# Side-chain swaps in a nanobody against a bacterial thioredoxin-like protein

The target is a bacterial thioredoxin-like fold domain-containing protein.

Target sequence: MEIRVLGPGCPPCDMLMQRTMAVLSELGIRADIRHVTDIAAIADYGVVSTPALIIDGVVKSVGSVPSPDRIAGWLDEATRERGEGED

Starting nanobody, numbered sequentially along the chain: QVQLQESGGGLVQAGGSLRLSCAASGTISRLNLMGWYRQAPGKERELVAGITNNGFTAYADSVKGRFTISRDNAKNTVYLQMNSLKPEDTAVYYCAVKLLDRRGYRPLKQYWGQGTQVTVSS

Predicted structure:
Amino acid sequence: MEIRVLGPGCPPCDMLMQRTMAVLSELGIRADIRHVTDIAAIADYGVVSTPALIIDGVVKSVGSVPSPDRIAGWLDEATRERGEGED
Amino acid sequence: QVQLQESGGGLVQAGGSLRLSCAASGTISRLNLMGWYRQAPGKERELVAGITNNGFTAYADSVKGRFTISRDNAKNTVYLQMNSLKPEDTAVYYCAVKLLDRRGYRPLKQYWGQGTQVTVSS
Repeated sequence: MEIRVLGPGCPPCDMLMQRTMAVLSELGIRADIRHVTDIAAIADYGVVSTPALIIDGVVKSVGSVPSPDRIAGWLDEATRERGEGED
Repeated sequence: QVQLQESGGGLVQAGGSLRLSCAASGTISRLNLMGWYRQAPGKERELVAGITNNGFTAYADSVKGRFTISRDNAKNTVYLQMNSLKPEDTAVYYCAVKLLDRRGYRPLKQYWGQGTQVTVSS
């Protein structure tokens, strides 16, 4: 599972990183999570509002810090989509 | 209370390596996040690397493949191995410990080190 948090080093971007890491840790989900701060790289994702949350290449949120429950829901969905072939 | 002791900064040539250490003392909750942030003059503070109590890691995209975070839970110490250093890595590096609530979603308290200067000359 690939996760990207987009945005400059602003407090909302830091909160999104922190919240996503905490949810991943609680759920026991292995993911490659990175914080992307470079403006040109952010633009390549096709978003112009930050913070942005990208899971497996799919934009889940822009311009806000989603609740832990929403993030957990998206991570569970992504795990089930991948895990259905591994059961 | 948690107290943080940072070490390992300094001056290094481009292409060189440094290893930062941060020892945390005091009561640390089971659910916690330890990590390194950096701030260069005139720039906003940014996350460099973080590691959870159970070993989950995250990196700034700009340092992935060059920096490695690790922790020793017995010593409550976090390490940042910095390889292939570049002048743009020049900043004050801060250790941080964030104590999390029962579900791990919200920081209950967070603690910061005093910072250690890393200077990479070309």

Every structure and binding effect described here is predicted by computation, and none is measured.

## Arg103→Trp

Gain, loss or no change from Arg103→Trp in the binder's CDR3? A predicted loss. The arginine only grazes target Glu26, yet with tryptophan there the nanobody has no reliable modelled position on the target. Perhaps a flexible positive side chain suits this acidic neighbour better than a bulky ring does, though so faint a contact explains little. The starting design remains the current lead.

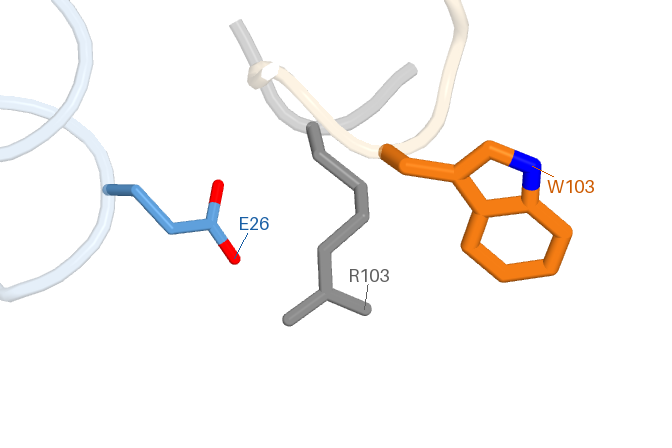
Arg103→Trp near target Glu26, with the old side chain in gray, the new one in orange and the target's residues in blue. Here and below, any dashes link polar atoms that lie close in one sampled model; the discussion ignores those that don't recur across predictions.

## Leu33→Thr, Ile51→Leu, Ala58→Pro and Arg103→Asn

What would you predict for target engagement after Leu33→Thr, Ile51→Leu, Ala58→Pro and Arg103→Asn? Probably far weaker engagement, so the current lead stays.

Before the swaps, Leu33 in CDR1 rests against target Gln18 and Met21. In CDR2, Ala58 also leans on that methionine and Ile51 brushes it, while Arg103 skims target Glu26. The mutant cannot be placed with confidence. Disturbed packing around Met21 is a plausible cause, but no single swap can be blamed.

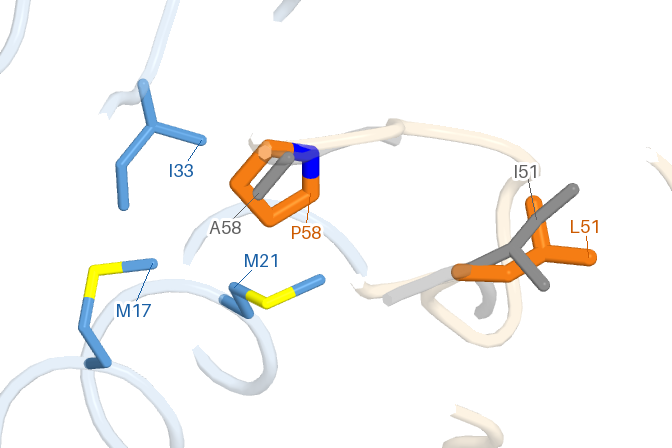
Ala58→Pro and Ile51→Leu, overlaid on the current lead's pose, with target Met17, Met21 and Ile33.

## Asn54→His, Ala58→Phe, Gly104→Met and Tyr105→Val

Could you say whether Asn54→His, Ala58→Phe, Gly104→Met and Tyr105→Val are likely to hurt the interaction? Yes, they are predicted to hurt it badly, and none is kept.

In the current lead, Asn54 hydrogen-bonds to target Ser25, and Tyr105 lies across target Val23, Glu26 and Pro68, hydrogen-bonding to the glutamate. The small Ala58 and Gly104 sit by target Met21 and Ala22, respectively. No dependable complex emerges for the mutant, which may both crowd tight spaces and give up useful contacts.

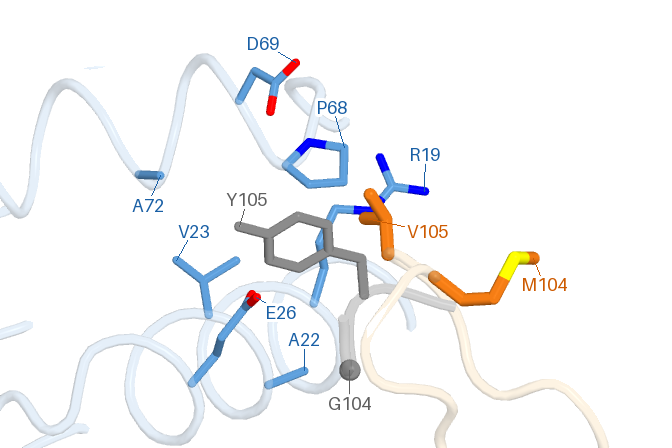
Tyr105→Val and Gly104→Met, overlaid on the current lead's pose, with target Ala22, Val23, Glu26 and Pro68.

## Thr52→Leu, Ala58→Tyr, Lys98→His and Arg103→Tyr

Do Thr52→Leu, Ala58→Tyr, Lys98→His and Arg103→Tyr bring a gain, a loss or no change? A large predicted loss, which leaves the current lead in place.

Binder Thr52 ordinarily meets target Ser25, Ala58 meets Met21, and Arg103 just reaches Glu26. Lys98 in CDR3 forms a salt bridge with target Asp14 and lies against Gln18. The mutant's placement is too uncertain to reveal new contacts, but added bulk in CDR2 and lost positive charge could each contribute.

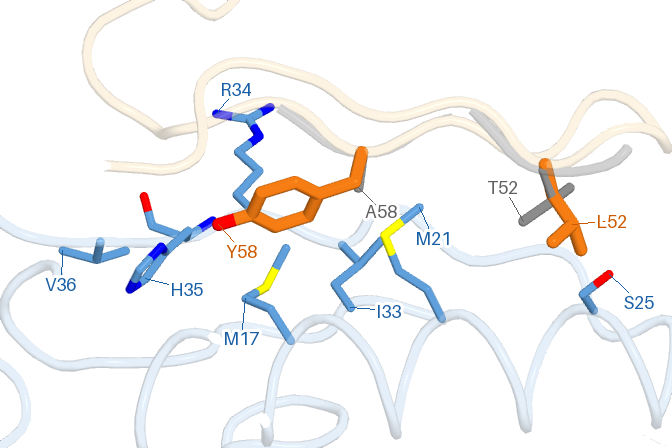
Thr52→Leu and Ala58→Tyr, overlaid on the current lead's pose, with target Met17, Met21, Ser25 and Ile33.

## Gly50→Leu

What consequence do you expect from Gly50→Leu alone? Engagement is predicted to be far weaker, and the swap is dropped. This CDR2 glycine lightly touches target Met21, so a leucine might seem a natural hydrophobic partner. However, the mutant finds no convincing binding position. Glycine has no side chain, and the likely lesson is that the interface needs the room it leaves.

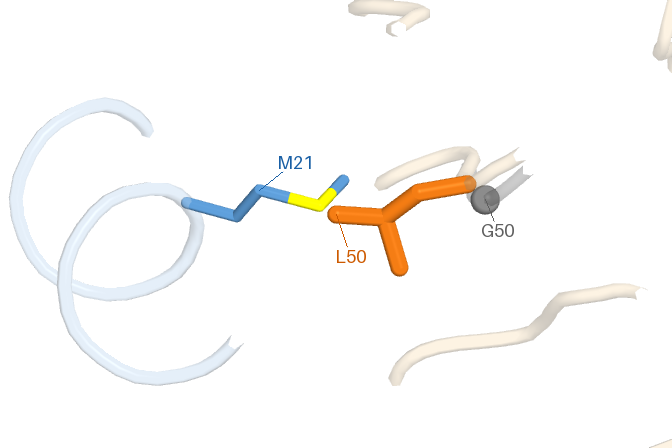
Gly50→Leu, overlaid on the current lead's pose, beside target Met21.

## Lys98→Glu

Is Lys98→Glu likely to hurt the interaction? Yes, the predicted harm is severe, so the current lead stands. The lysine pairs with target Asp14 and presses on Gln18, whereas the mutant yields no trustworthy complex. Reversing the charge removes an attraction and would also put one carboxylate near another, so repulsion is a reasonable explanation.

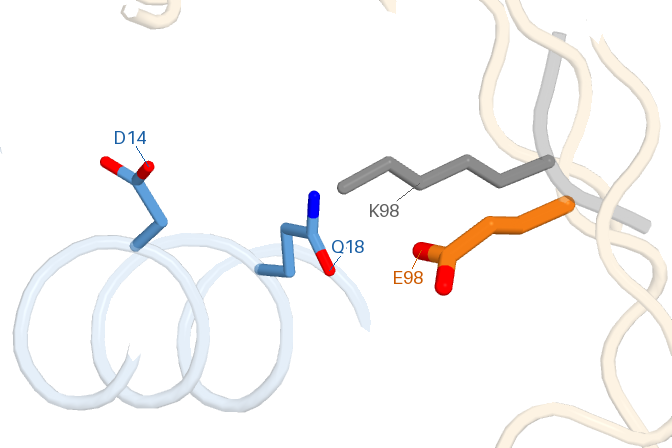
Lys98→Glu with target Asp14 and Gln18.

## Asn54→Lys

Gain, loss or no change from Asn54→Lys in CDR2? A predicted gain, and this mutant becomes the current lead.

The asparagine's hydrogen bond to target Ser25 gives way to a salt bridge with Glu26, which the longer, positive lysine can reach. Elsewhere, binder Tyr59 adds a backbone hydrogen bond with target Ile33, and framework Lys64 gains a salt bridge with target Asp32. The benefit may therefore come partly from how the whole nanobody settles.

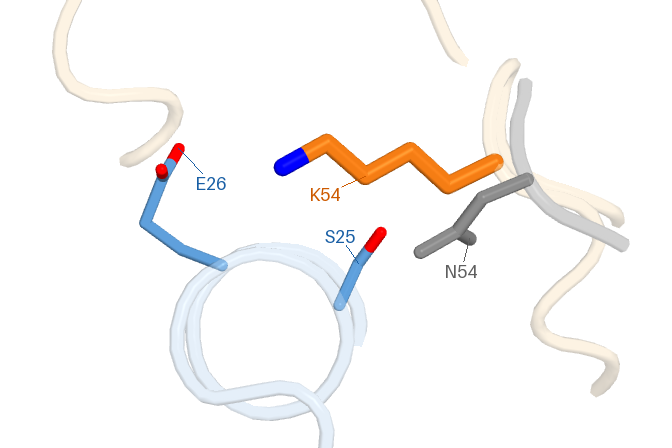
Asn54→Lys with target Ser25 and Glu26.

## Leu33→Phe, Lys98→Arg, Leu100→Ile and Arg103→Gln

How should engagement respond to Leu33→Phe, Lys98→Arg, Leu100→Ile and Arg103→Gln? It is predicted to weaken sharply, and the current lead is unchanged.

Leu33 and Lys98 both contact target Gln18, with the leucine also on Met21 and the lysine paired with Asp14. Leu100 grazes target Ala22, and Arg103 has no lasting partner at this stage. The mutant has no well-defined bound position. Preserving charge or hydrophobicity may not be enough when shape changes, although these swaps cannot be separated.

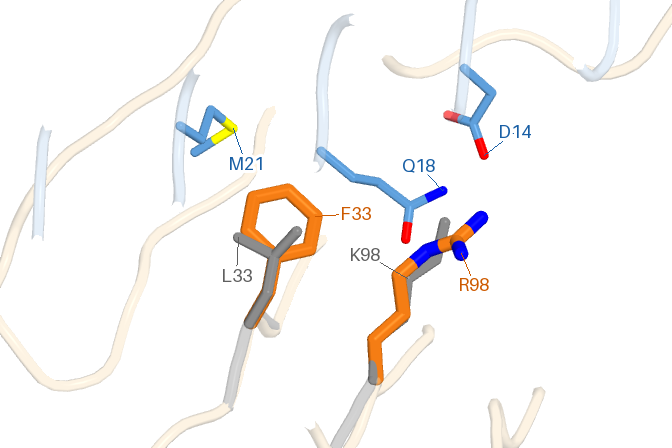
Lys98→Arg and Leu33→Phe, overlaid on the current lead's pose, with target Asp14, Gln18 and Met21.

## Phe56→Ile and Tyr105→Glu

Would you expect Phe56→Ile and Tyr105→Glu to hurt the interaction? No, they are actually predicted to help, and both join Lys54 in the current lead.

In CDR2, Phe56 covers target Leu24, Ser25, Gly28 and Ile29, while the smaller isoleucine concentrates on the helix at Met21, Leu24 and Ser25. In CDR3, Glu105 gives up the tyrosine's contact with target Val23, keeps Pro68 and adds a backbone hydrogen bond to Arg19.

Binder Leu31 now reaches target Ala22, and Ala58 reaches Met17. Lys54 takes over from Thr52 in packing against target Ser25 and loses its Glu26 salt bridge. A closer fit along the helix may outweigh that loss, but neither swap can claim the credit alone.

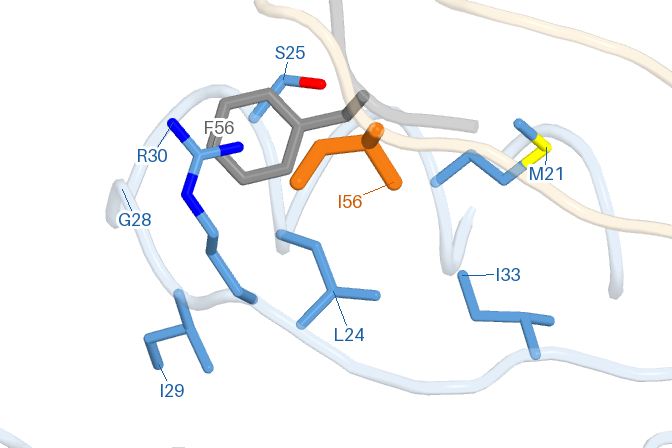
Phe56→Ile with target Met21, Leu24, Ser25, Gly28 and Ile29.

## Arg106→Ser

Is Arg106→Ser a gain, a loss or no change? Essentially no predicted change, so the current lead is retained. The CDR3 arginine has no persistent target contact, and serine only brushes target Met15. Binder Leu100 settles against target Ala22, without evident benefit. Position 106 seems to contribute little with either side chain.

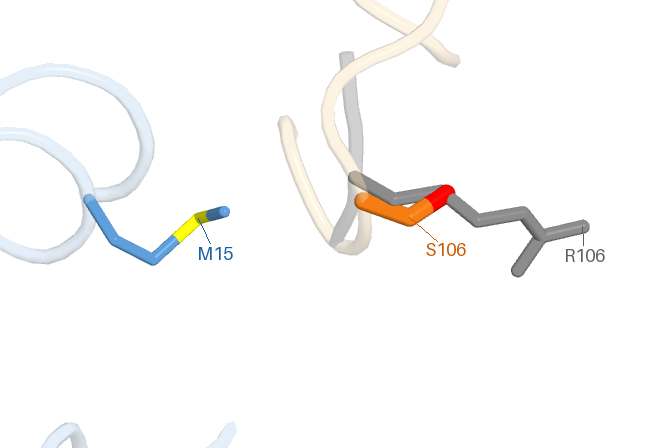
Arg106→Ser near target Met15.

## Thr57→Ile, Lys98→Gln, Arg106→Ser and Lys109→Asp

What do you predict for engagement after Thr57→Ile, Lys98→Gln, Arg106→Ser and Lys109→Asp? Stronger modelled engagement, and all four swaps enter the current lead.

Position 57 skims target Met21, Ala31 and Ile33 both before and after, while 106 and 109 have no steady partners. Gln98 stays against target Gln18 but gives up the Asp14 salt bridge. Framework Tyr37 also loses its hold on Asp14, and Lys64 its bridge to target Asp32.

These contacts do not explain the gain. They do suggest that the Asp14 bridge is dispensable here, and that the earlier trouble with Glu98 owes more to its negative charge.

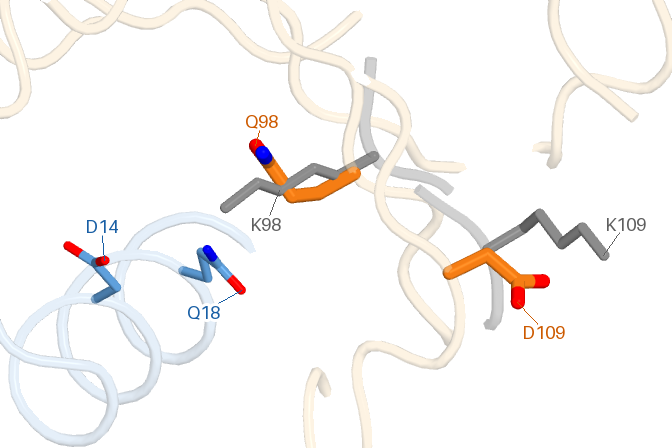
Lys98→Gln and Lys109→Asp with target Asp14 and Gln18.

## Ile56→Tyr and Arg103→Phe

Can you tell whether Ile56→Tyr and Arg103→Phe are likely to hurt? Yes, the predicted interaction is much worse, and neither is adopted.

Tyr56 keeps target Leu24 and Ser25 but trades Met21 for Ile29. In the current lead, Arg103 now rests on target Pro68 and forms a salt bridge with Asp69. Phenylalanine spreads over Val23, Glu26 and Pro68 but cannot supply the charge. Losing the Met21 contact or the Asp69 bridge could be responsible, and the return of binder Lys54's bridge to target Glu26 does not compensate.

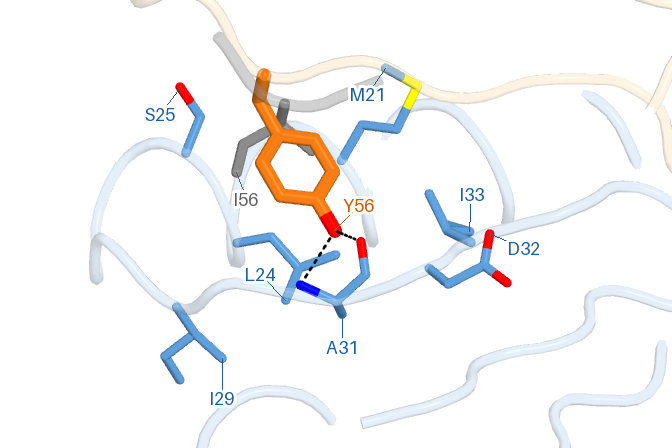
Ile56→Tyr with target Met21, Leu24, Ser25 and Ile29.

## Ile56→Phe, Ile57→Val, Tyr59→Thr and Arg103→Ser

Gain, loss or no change from Ile56→Phe, Ile57→Val, Tyr59→Thr and Arg103→Ser? A large predicted loss, so the current lead holds.

The swaps affect Ile56 on the target helix, the lightly engaged Ile57, Tyr59 with its backbone bonds to target Ile33 and His35, and Arg103 at target Pro68 and Asp69. The mutant cannot be positioned reliably. Like the previous one, it has a ring at 56 and no arginine at 103, so those two suspects remain entangled.

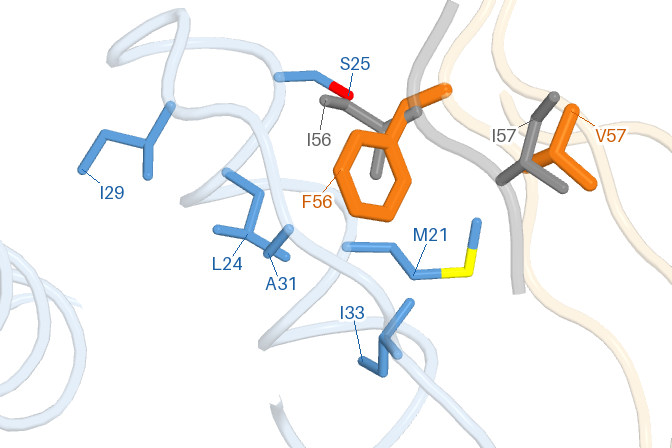
Ile56→Phe and Ile57→Val with target Met21, Leu24, Ser25, Ala31 and Ile33.

## Leu100→Phe

What follows for engagement from Leu100→Phe in CDR3? It is predicted to weaken, and the current lead keeps its leucine. Leu100 sits on target Ala22, and the ring extends that contact to Gln18. Binder Leu31 also picks up target Glu26, but Arg103 slips off Pro68. The larger side chain may shift the loop at a cost greater than the added packing repays.

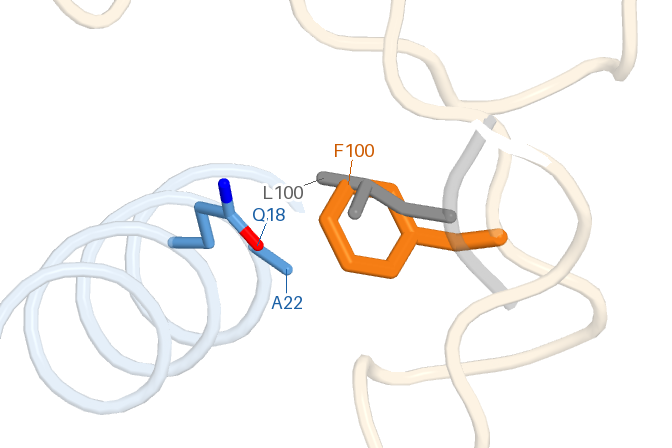
Leu100→Phe with target Gln18 and Ala22.

## Leu100→Phe and Gln110→Glu

Is Leu100→Phe likely to hurt when paired with Gln110→Glu? No, the predicted interaction stays about the same, and the current lead is not replaced.

Phe100 again adds target Gln18 to Ala22, and binder Arg103 again leaves Pro68. Position 110 only grazes target Gln18, whether as glutamine or glutamate. Comparison with the single swap suggests that Glu110 offsets the ring's cost, though the contacts do not show how.

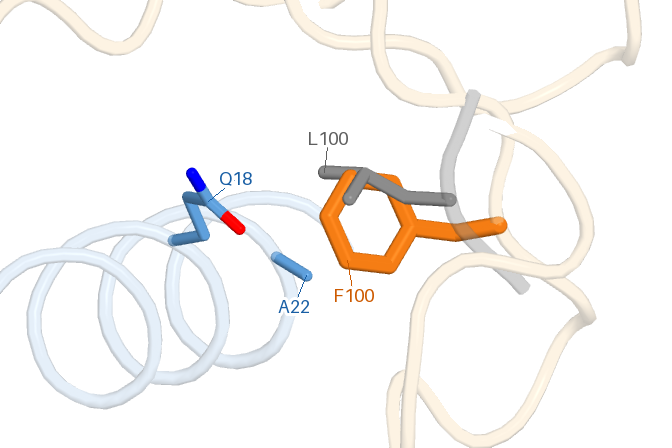
Leu100→Phe in the double mutant, with target Gln18 and Ala22.

## Tyr59→Pro

Does Tyr59→Pro give a gain, a loss or no change? A large predicted loss, and the swap is set aside.

Tyr59 in CDR2 pairs backbone to backbone with Ile33 and His35 on a target strand. Proline loses those hydrogen bonds and merely brushes the strand, presumably because it has no amide hydrogen to donate and constrains the chain. Nearby, binder Ala58 loses target Met17, and Asp61 loses target Val36.

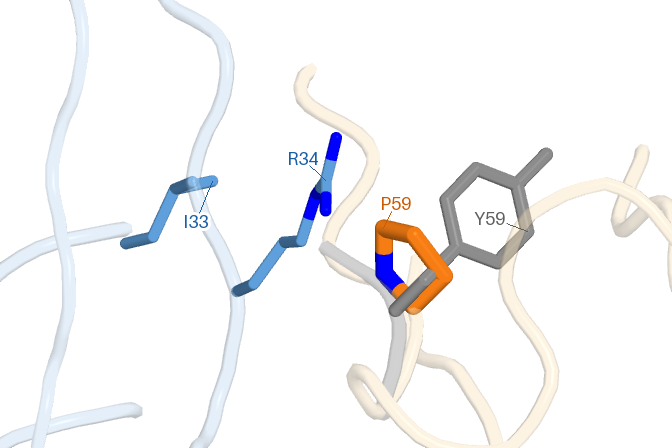
Tyr59→Pro with target Ile33 and Arg34.

## Leu33→Phe and Tyr59→Trp

What would you predict for engagement with Leu33→Phe and Tyr59→Trp? Probably far weaker engagement, so neither is carried forward.

Trp59 preserves the backbone bonds to target Ile33 and His35 and adds packing on Arg34. Phe33 keeps target Met21 but loses the leucine's contact with Gln18, which now hydrogen-bonds to binder Gln98. Both mutants containing Phe33 fare badly, hinting at a poor fit for the ring, but neither isolates it.

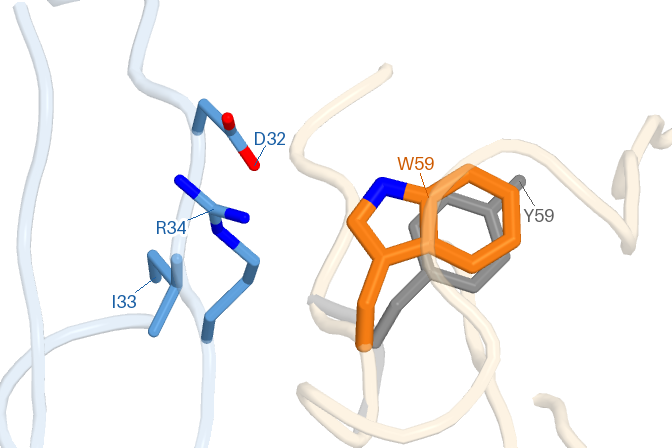
Tyr59→Trp with target Asp32, Ile33 and Arg34.

## What this target wants from a binder

The best design overall carries Asn54→Lys, Phe56→Ile, Thr57→Ile, Lys98→Gln, Tyr105→Glu, Arg106→Ser and Lys109→Asp. It is predicted to do far better than the starting nanobody, and its interface is modelled with confidence.

Final sequence: QVQLQESGGGLVQAGGSLRLSCAASGTISRLNLMGWYRQAPGKERELVAGITNKGIIAYADSVKGRFTISRDNAKNTVYLQMNSLKPEDTAVYYCAVQLLDRRGESPLDQYWGQGTQVTVSS

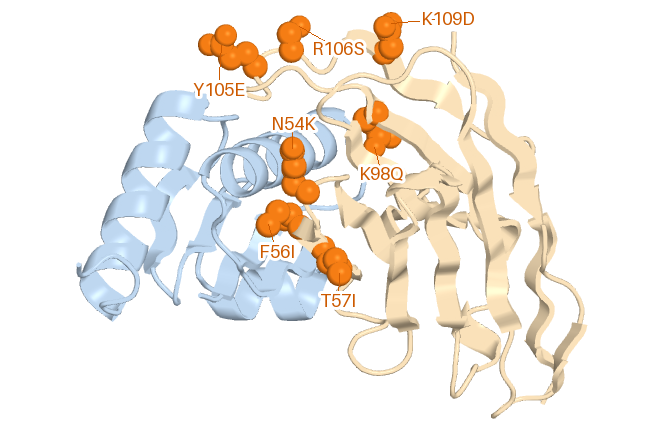
The whole final complex, with the target in pale blue, the binder in pale orange and the side chains that differ from the start as orange spheres.

The predictions favor compact, largely hydrophobic side chains along the target helix from Met17 to Ser25. Binder Leu33, Thr52, Ile56 and Ala58 gather around target Met21, with Gly50 apparently leaving room. Binder Leu31 and Leu100 cover target Ala22, and framework Leu47 meets Met17. Target Ser25 takes a hydrogen bond from Thr52 and packing from Lys54, the only swap that helps on its own.

Along the target strand, they favor a backbone at binder position 59 that can pair with Ile33 and His35, supported by binder Asp61, which bonds to His35 and forms a salt bridge with Arg34. In CDR3, the preferred combination has positive Arg103 by target Pro68 and Asp69, Glu105 by Arg19 and Pro68, and neutral, polar Gln98 against Gln18.

The predictions argue against proline at binder position 59, leucine at 50, glutamate at 98, tryptophan at 103 and phenylalanine alone at 100. Rings at 33, 56 and 58 also look unfavorable, though that evidence comes only from combined swaps. Extra contacts do not reliably improve predicted binding, and a salt bridge can be given up while the helix packing and strand pairing hold.